# Mutating a minibinder against a UrcA family protein

Our target is a bacterial UrcA family protein.

Target sequence: MRAFPAAGAIIVMLVSAPDAVAQTIRTTATEAHWKSGVVQLAIKADLPDDCTRLVRAIAKGVTTRTLAVEVTVVREPTAQCGRSAGRVERSYSYNFPGITQAATAVTLRFLRDGQELGRETTPIAASTPIRR

Starting binder: QEEEYFTQFKSFEDFIKFYKEWRKSNPEVSEILKRLEKLGGRVTLEDLKRFEKELEAKEIYDGVNLIKAYELALKARQQ

Here is the predicted structure of the unmutated complex.
């Protein structure tokens, strides 16, 4: 006779899983700057836990002056993550070379396994002010 | 009404000039871009997609984004 009584504890945890809000990706700071043909993007991402990471940012195109970017989100549990409850903040930087100043905004879609976990739009600042 | 153009490169020459200044000391990126340079202005969208996949498989996403920028420019020039 070998039964682990953990099944009851598992049932209790399932009752208290607020999955939709806990899974979203938000940013606490987003800056985009155009310099010398490169859009430089810096973000502080508010992630659902310390097992979640942003791994790549891929330009999908430019539509109506907006650089569309898909950011791939992964969750990789390890022995060292998931121990602390709560969201974590991490900083990321990405470069999108070969973009002209005609692009005035970046739209970020945060995707995990094809599911959109968040979306942000940020203006692209030019580094040189226009004078007379 | 005037269409806004986000053309990144006006020619293959512009693209090569840009990548040479922007490229990093990553030898795999340099190798792939040298092969692209040897193709010259005859490079096709199919060629570019192949280089994209090579860079993506190596997880060199800045390089993927550079190639995609030239793909957009090439598509804009083919009427």
């Amino acid at each position: 006779m070998r039964a682990f009584p953990a099944a009851g504890a598992i049932i209790v945890m399932l009752v208290s899983a607020p999955d939709a809000v806990a899974q979203t990706i938000r940013t606490t700071a987003t800056e985009a700057h155009w310099k010398s043909g490169v859009v430089q993007l810096a973000i502080k991402a508010d992630l659902p836990d310390d097992c979640t990471r942003l791994v790549r940012a891929i330009a999908k195109g430019v539509t109506t002056r907006t650089l569309a970017v898909e950011v791939t989100v992964v969750r990789e549990p390890t022995a060292q993550c998931g121990r602390s409850a709560g969201r974590v903040e991490r900083s990321y930087s990405y470069n999108f070379p070969g973009i002209t100043q005609a692009a005035t905004a970046v739209t970020l879609r945060f995707l995990r396994d094809g599911q959109e976990l968040g979306r942000e739009t940020t203006p692209i600042a030019a580094s040189t002010p226009i004078r007379r | 009404q005037e269409e806004e153009y986000f053309t990144q490169f006006k020619s293959f020459e512009d693209f090569i000039k840009f990548y040479k200044e922007w490229r990093k000391s990553n030898p795999e990126v340099s190798e792939i871009l040298k092969r692209l340079e040897k193709l010259g202005g005859r490079v096709t969208l199919e060629d570019l997609k192949r280089f994209e996949k090579e860079l993506e498989a190596k997880e060199i996403y800045d390089g993927v984004n550079l190639i995609k920028a030239y793909e957009l420019a090439l598509k804009a020039r083919q009427q």

None of these binders has been made or assayed, so every structure and every effect on binding is a computed prediction.

## Step 1: p.Asn65Leu

We begin in binder helix 5, where Asn65 hydrogen-bonds to the backbone of target Ala57 and Ala59 and rests against Phe96. Leucine here is predicted to destabilize the complex severely, so the starting design remains the parent, the design we build on.

The variant has no reliable pose. Leucine is close to asparagine in size, but its side chain cannot hydrogen-bond, which probably leaves the target's backbone groups without a partner.

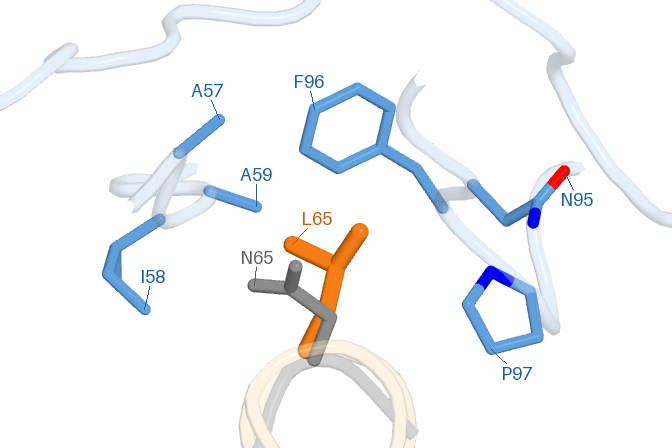
Here p.Asn65Leu is overlaid on the parent's pose near target Ala57, Ala59 and Phe96, with the old side chain gray, the new one orange and the target blue. The close-ups each come from a single predicted structure, whose polar contacts are dashed; the text counts only contacts that most of the models share.

## Step 2: p.Thr7Glu

Thr7, in a binder loop, just grazes target Thr100. The mutation is predicted to destabilize the complex, and we drop it. A negative charge may be unwelcome here, but without a trustworthy pose the contacts cannot tell us.

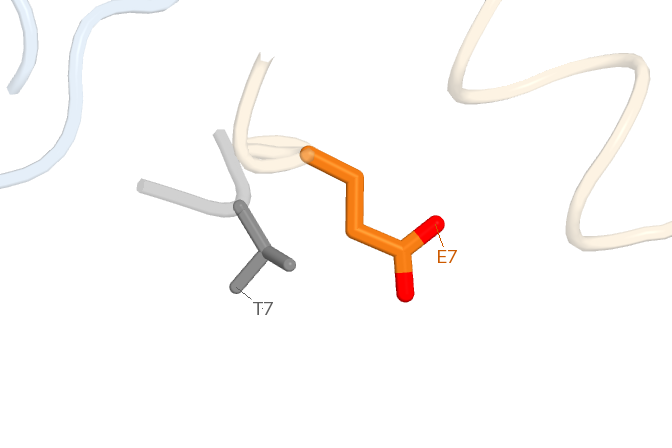
The site of p.Thr7Glu, with no target residue near enough to draw.

## Step 3: p.Phe18Leu

Now take Phe18 in binder helix 2, which lies against target Gly37, Pro97 and Gly98. The prediction for leucine is a strongly destabilized complex, so the parent stays.

This variant cannot be placed with confidence. Glycine and proline offer a shallow surface, which a broad, flat ring may cover better than an aliphatic side chain.

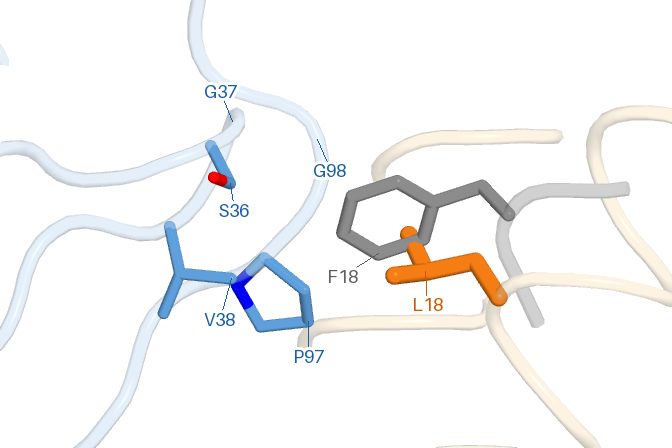
The p.Phe18Leu mutation beside target Gly37, Pro97 and Gly98.

## Step 4: p.Leu72Phe

Back in binder helix 5, Leu72 makes only glancing contact with target Val62. Phenylalanine is predicted to stabilize the complex, and this variant becomes the parent.

The ring lies on target Ala59, Lys60 and Gly61. Glycine leaves a strand's backbone exposed, so the gain plausibly comes from laying a flat face across it.

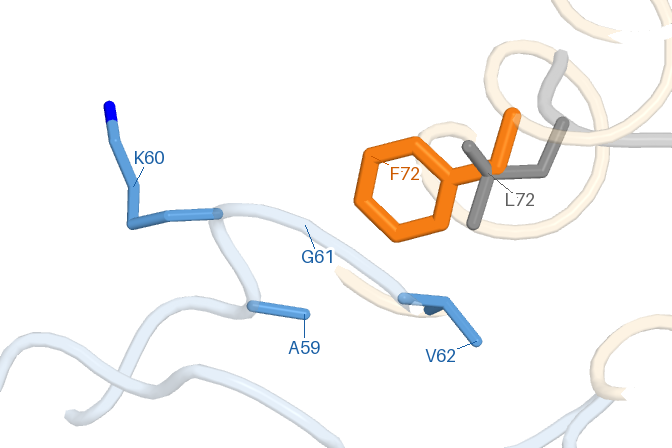
A view of p.Leu72Phe along target Ala59, Lys60, Gly61 and Val62.

## Step 5: p.Ala69Met

One helical turn away, binder Ala69 touches target Gly98. With methionine, the model predicts a stabilized complex, and we carry the mutation forward.

Met69 keeps that contact and also reaches target Ile99. The long, flexible side chain probably fills hydrophobic space that alanine leaves empty.

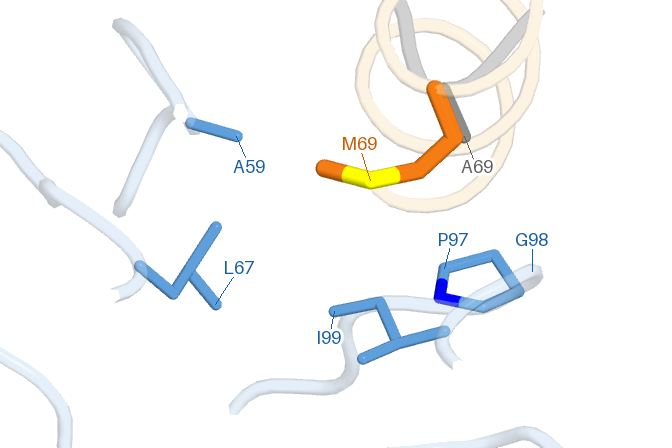
The p.Ala69Met mutation among target Leu67, Gly98 and Ile99.

## Step 6: p.Tyr5Glu/p.Thr7Phe/p.Ile67Phe

Here three binder residues change together. Tyr5 in helix 1 hydrogen-bonds through its backbone to target Thr100, loop residue Thr7 brushes that same threonine, and Ile67 in helix 5 has no lasting target contact. The combination is predicted to stabilize the complex, so all three join the parent.

Glu5 keeps the backbone bond and adds a salt bridge to target Arg65, Phe7 settles on target Val62, and Phe67 still makes no steady contact. Binder Met69 gains target Leu67, while binder Trp22 leaves target Pro97, and binder Asp62 and Asn65 lose hydrogen bonds to target Asn95. The charge pair and added packing are plausible contributors, but we cannot credit any single mutation.

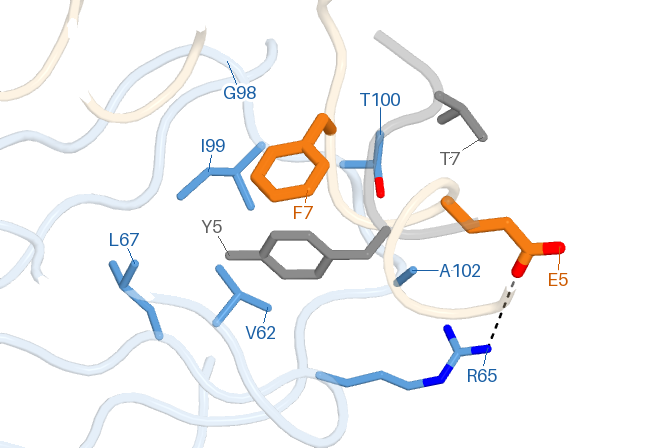
The p.Tyr5Glu/p.Thr7Phe mutations near target Val62, Arg65 and Thr100.

## Step 7: p.Ile60Leu

Ile60 sits in a binder loop without persistent target contact. Predicted stability is essentially unchanged by leucine, and we keep the parent. Leu60 does not engage the target either, which probably explains the result, although some contacts shuffle around binder Glu5 and Phe6.

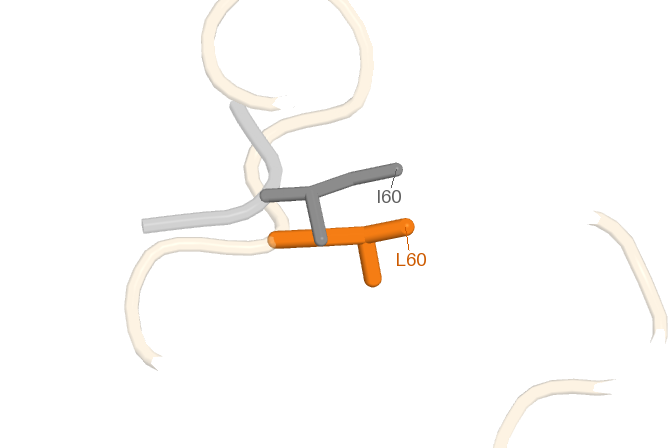
The site of p.Ile60Leu, with no target residue in drawing range.

## Step 8: p.Phe7Tyr

What if we add a hydroxyl to binder Phe7, which rests on target Val62? The complex is predicted to be about as stable as before, and phenylalanine stays.

Tyr7 trades that packing for a hydrogen bond from its backbone to target Gln101. Binder Gln8 gains bonds to target Thr100 and Gln101, while binder Glu5 and Phe6 lose contacts. The gains and losses may simply cancel.

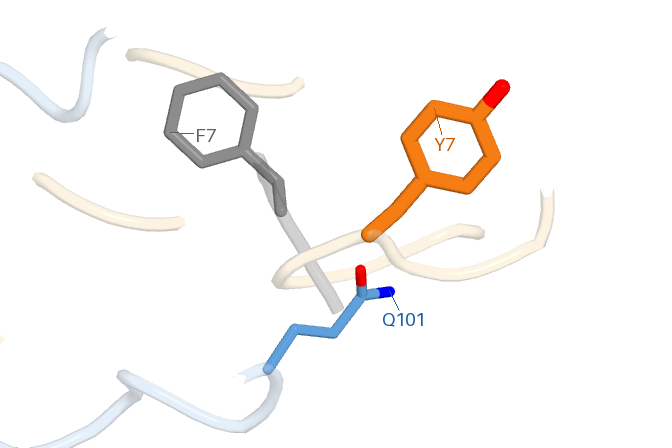
The p.Phe7Tyr mutation by target Gln101, with the parent overlaid on the new pose.

## Step 9: p.Phe6Trp/p.Asn65Tyr/p.Leu66Asn

Phe6, in binder helix 1, nestles among target Val62, Arg65, Leu67, Ile99 and Ala103, with its backbone bonded to Thr100. In helix 5, Asn65 holds the target backbone at Ala57 and Ala59, and Leu66 covers target Pro97. Replacing all three is predicted to destabilize the complex greatly, and we keep none.

The binder shifts, Trp6 lies on target Gln101, and neither Tyr65 nor Asn66 holds a steady contact. The larger rings may not fit, and Asn66 gives up a hydrophobic surface, but we cannot separate these effects.

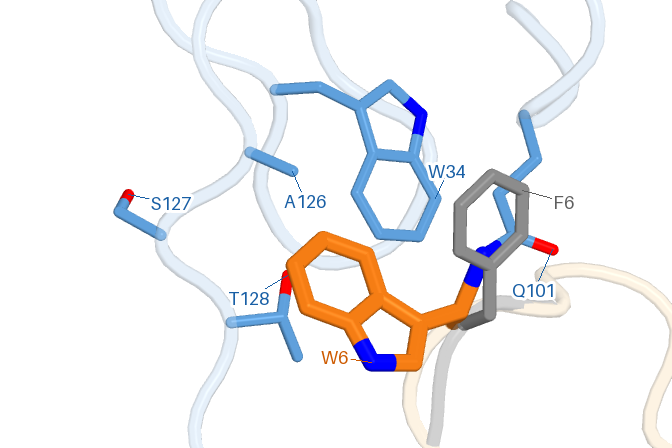
The p.Phe6Trp mutation near target Trp34 and Gln101, with the parent overlaid on the new pose.

## Step 10: p.Glu21Asp

Glu21, in binder helix 2, has no regular partner on the target. Shortening it is predicted neither to stabilize nor to destabilize the complex appreciably, so the parent stands. Asp21 keeps the charge and also stays off the target, presumably leaving little to change.

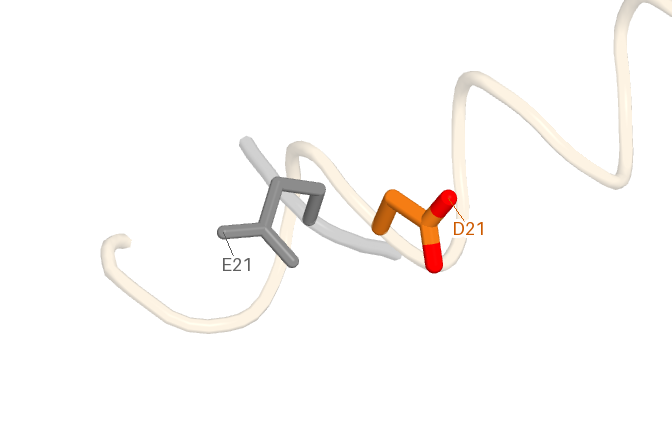
The site of p.Glu21Asp, with no target residue close enough to show.

## Step 11: p.Glu2Ile/p.Phe7Val/p.Tyr61Ala

On the binder, Glu2 in helix 1 skims target Arg65, Phe7 meets target Val62, and Tyr61 in helix 5 lies across target Arg56 and Ile58. A large destabilization is predicted for this set, and we discard it.

All three replacements make only faint contacts, and binder Phe6 loses target Leu67 and Ile99. Removing two rings likely costs packing, though no mutation is isolated here.

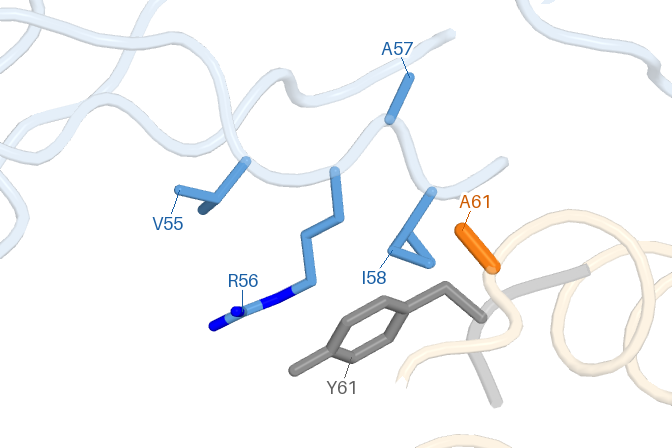
A view of p.Tyr61Ala facing target Val55, Arg56, Ala57 and Ile58.

## Step 12: p.Ser30Ala

Ser30, in binder helix 3, makes no sustained contact with the target. Alanine leaves predicted stability about level and is not carried forward. It too stays clear of the interface, the likely reason it matters so little.

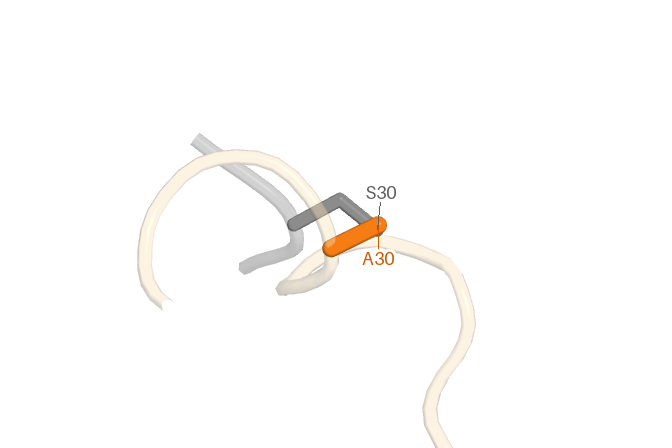
The site of p.Ser30Ala, too far from the target for any of its residues to appear.

## Step 13: p.Glu2Leu/p.Phe18Met/p.Lys68Glu

Binder Glu2 lightly touches target Arg65, and binder Phe18 sits on target Pro97. Lys68, in binder helix 5, leans on target Ile58, close to the like charge of target Lys60. Together the mutations are predicted to destabilize the complex sharply, and the parent is retained.

No dependable pose emerges. Losing the Phe18 ring would fit step 3, but the other mutations may contribute, and the effect of the charge reversal alone is unknown.

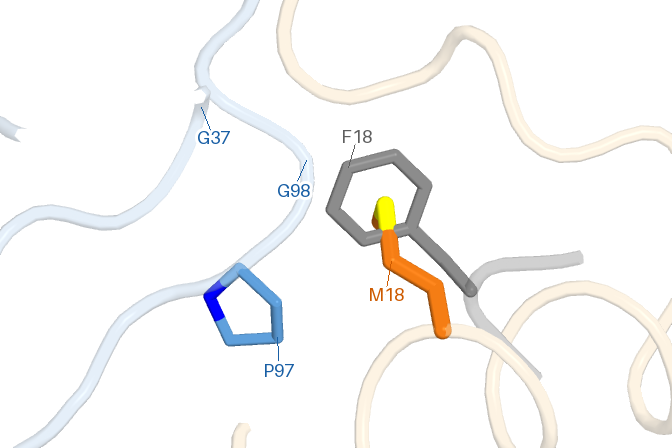
The p.Phe18Met mutation next to target Gly37, Pro97 and Gly98.

## Step 14: p.Phe7His

We return to binder Phe7 and its contact with target Val62. Histidine makes little difference to predicted stability, so we stay with the parent.

His7 only grazes that valine. Binder Phe6 exchanges target Leu67 and Ile99 for Gln101 and Ala102, which suggests that this segment can compensate by rearranging.

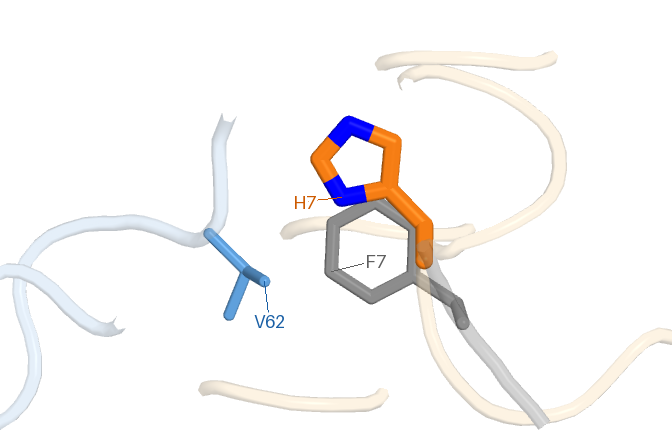
The p.Phe7His mutation by target Val62, with the parent overlaid on the new pose.

## Step 15: p.Tyr61Lys

This time binder Tyr61, which covers target Arg56 and Ile58, changes alone. Lysine is predicted to destabilize the complex heavily, and tyrosine stays.

We have no reliable pose to inspect. Loss of the ring's packing is a likely cause, consistent with step 11, and a positive charge beside target Arg56 may add repulsion.

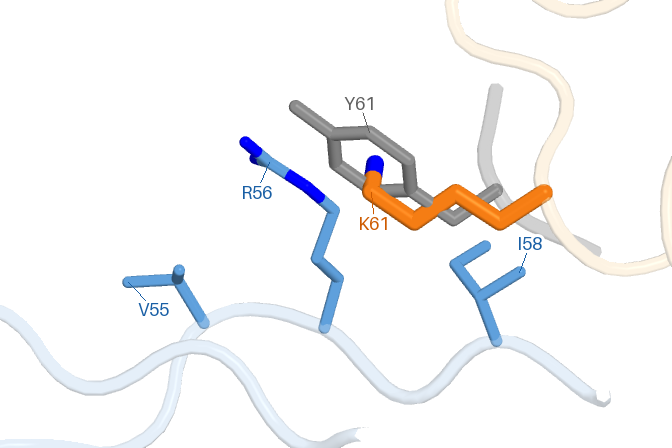
A view of p.Tyr61Lys with target Val55, Arg56 and Ile58.

## Step 16: p.Asn65Ser

Binder Asn65 bridges the backbone of target Ala57 and Ala59 and touches Phe96. Serine, smaller but still polar, is predicted to destabilize the complex, so we set it aside.

Ser65 bonds to and rests on target Ala59, but the Ala57 bond is gone. The pose shifts, and binder Phe6 loses target Val62 and Arg65. A hydroxyl apparently does only part of the amide's job.

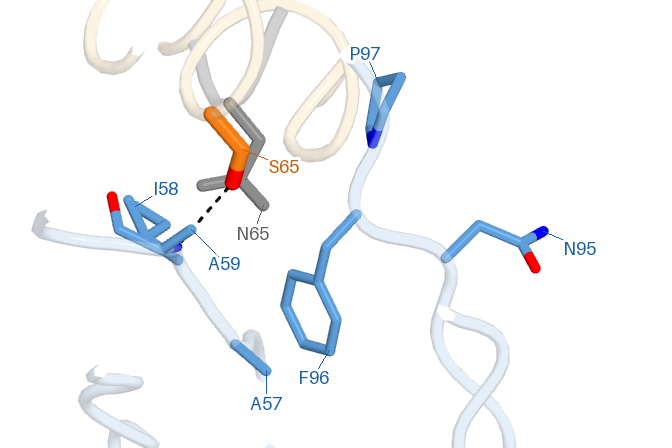
The p.Asn65Ser mutation near target Ala57, Ala59 and Phe96.

## What this target wants from a binder

The best design is the parent from step 6, carrying p.Tyr5Glu/p.Thr7Phe/p.Ile67Phe/p.Ala69Met/p.Leu72Phe. Its interface is modelled with confidence, and its complex is predicted to be far more stable than the starting one.

Final binder: QEEEEFFQFKSFEDFIKFYKEWRKSNPEVSEILKRLEKLGGRVTLEDLKRFEKELEAKEIYDGVNLFKMYEFALKARQQ

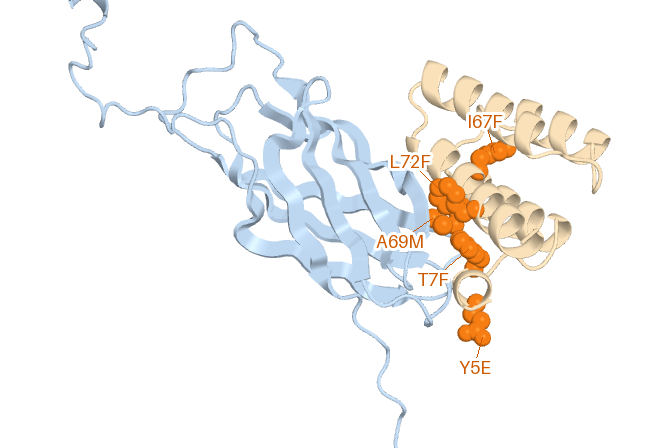
The whole final complex, with the target pale blue, the binder pale orange and side chains that differ from the start as orange spheres.

So what do the predictions favor? Binder helix 5 lies along the target's strands and does best with Asn65 bonding to their backbone, Tyr61 over target Arg56 and Ile58, a long hydrophobic Met69 reaching target Ile99, and a flat Phe72 over target Gly61. Binder Phe18 and Leu66 cover target Pro97.

Near the binder's N terminus, Phe6 occupies a largely hydrophobic patch and Glu5 pairs with target Arg65, although neither is varied alone. Binder position 7 accepts phenylalanine, tyrosine or histidine about equally, and conservative mutations away from the interface gain nothing.

The predictions argue against glutamate at binder position 7, against giving up the rings at 18 and 61, and against replacing the amide at 65.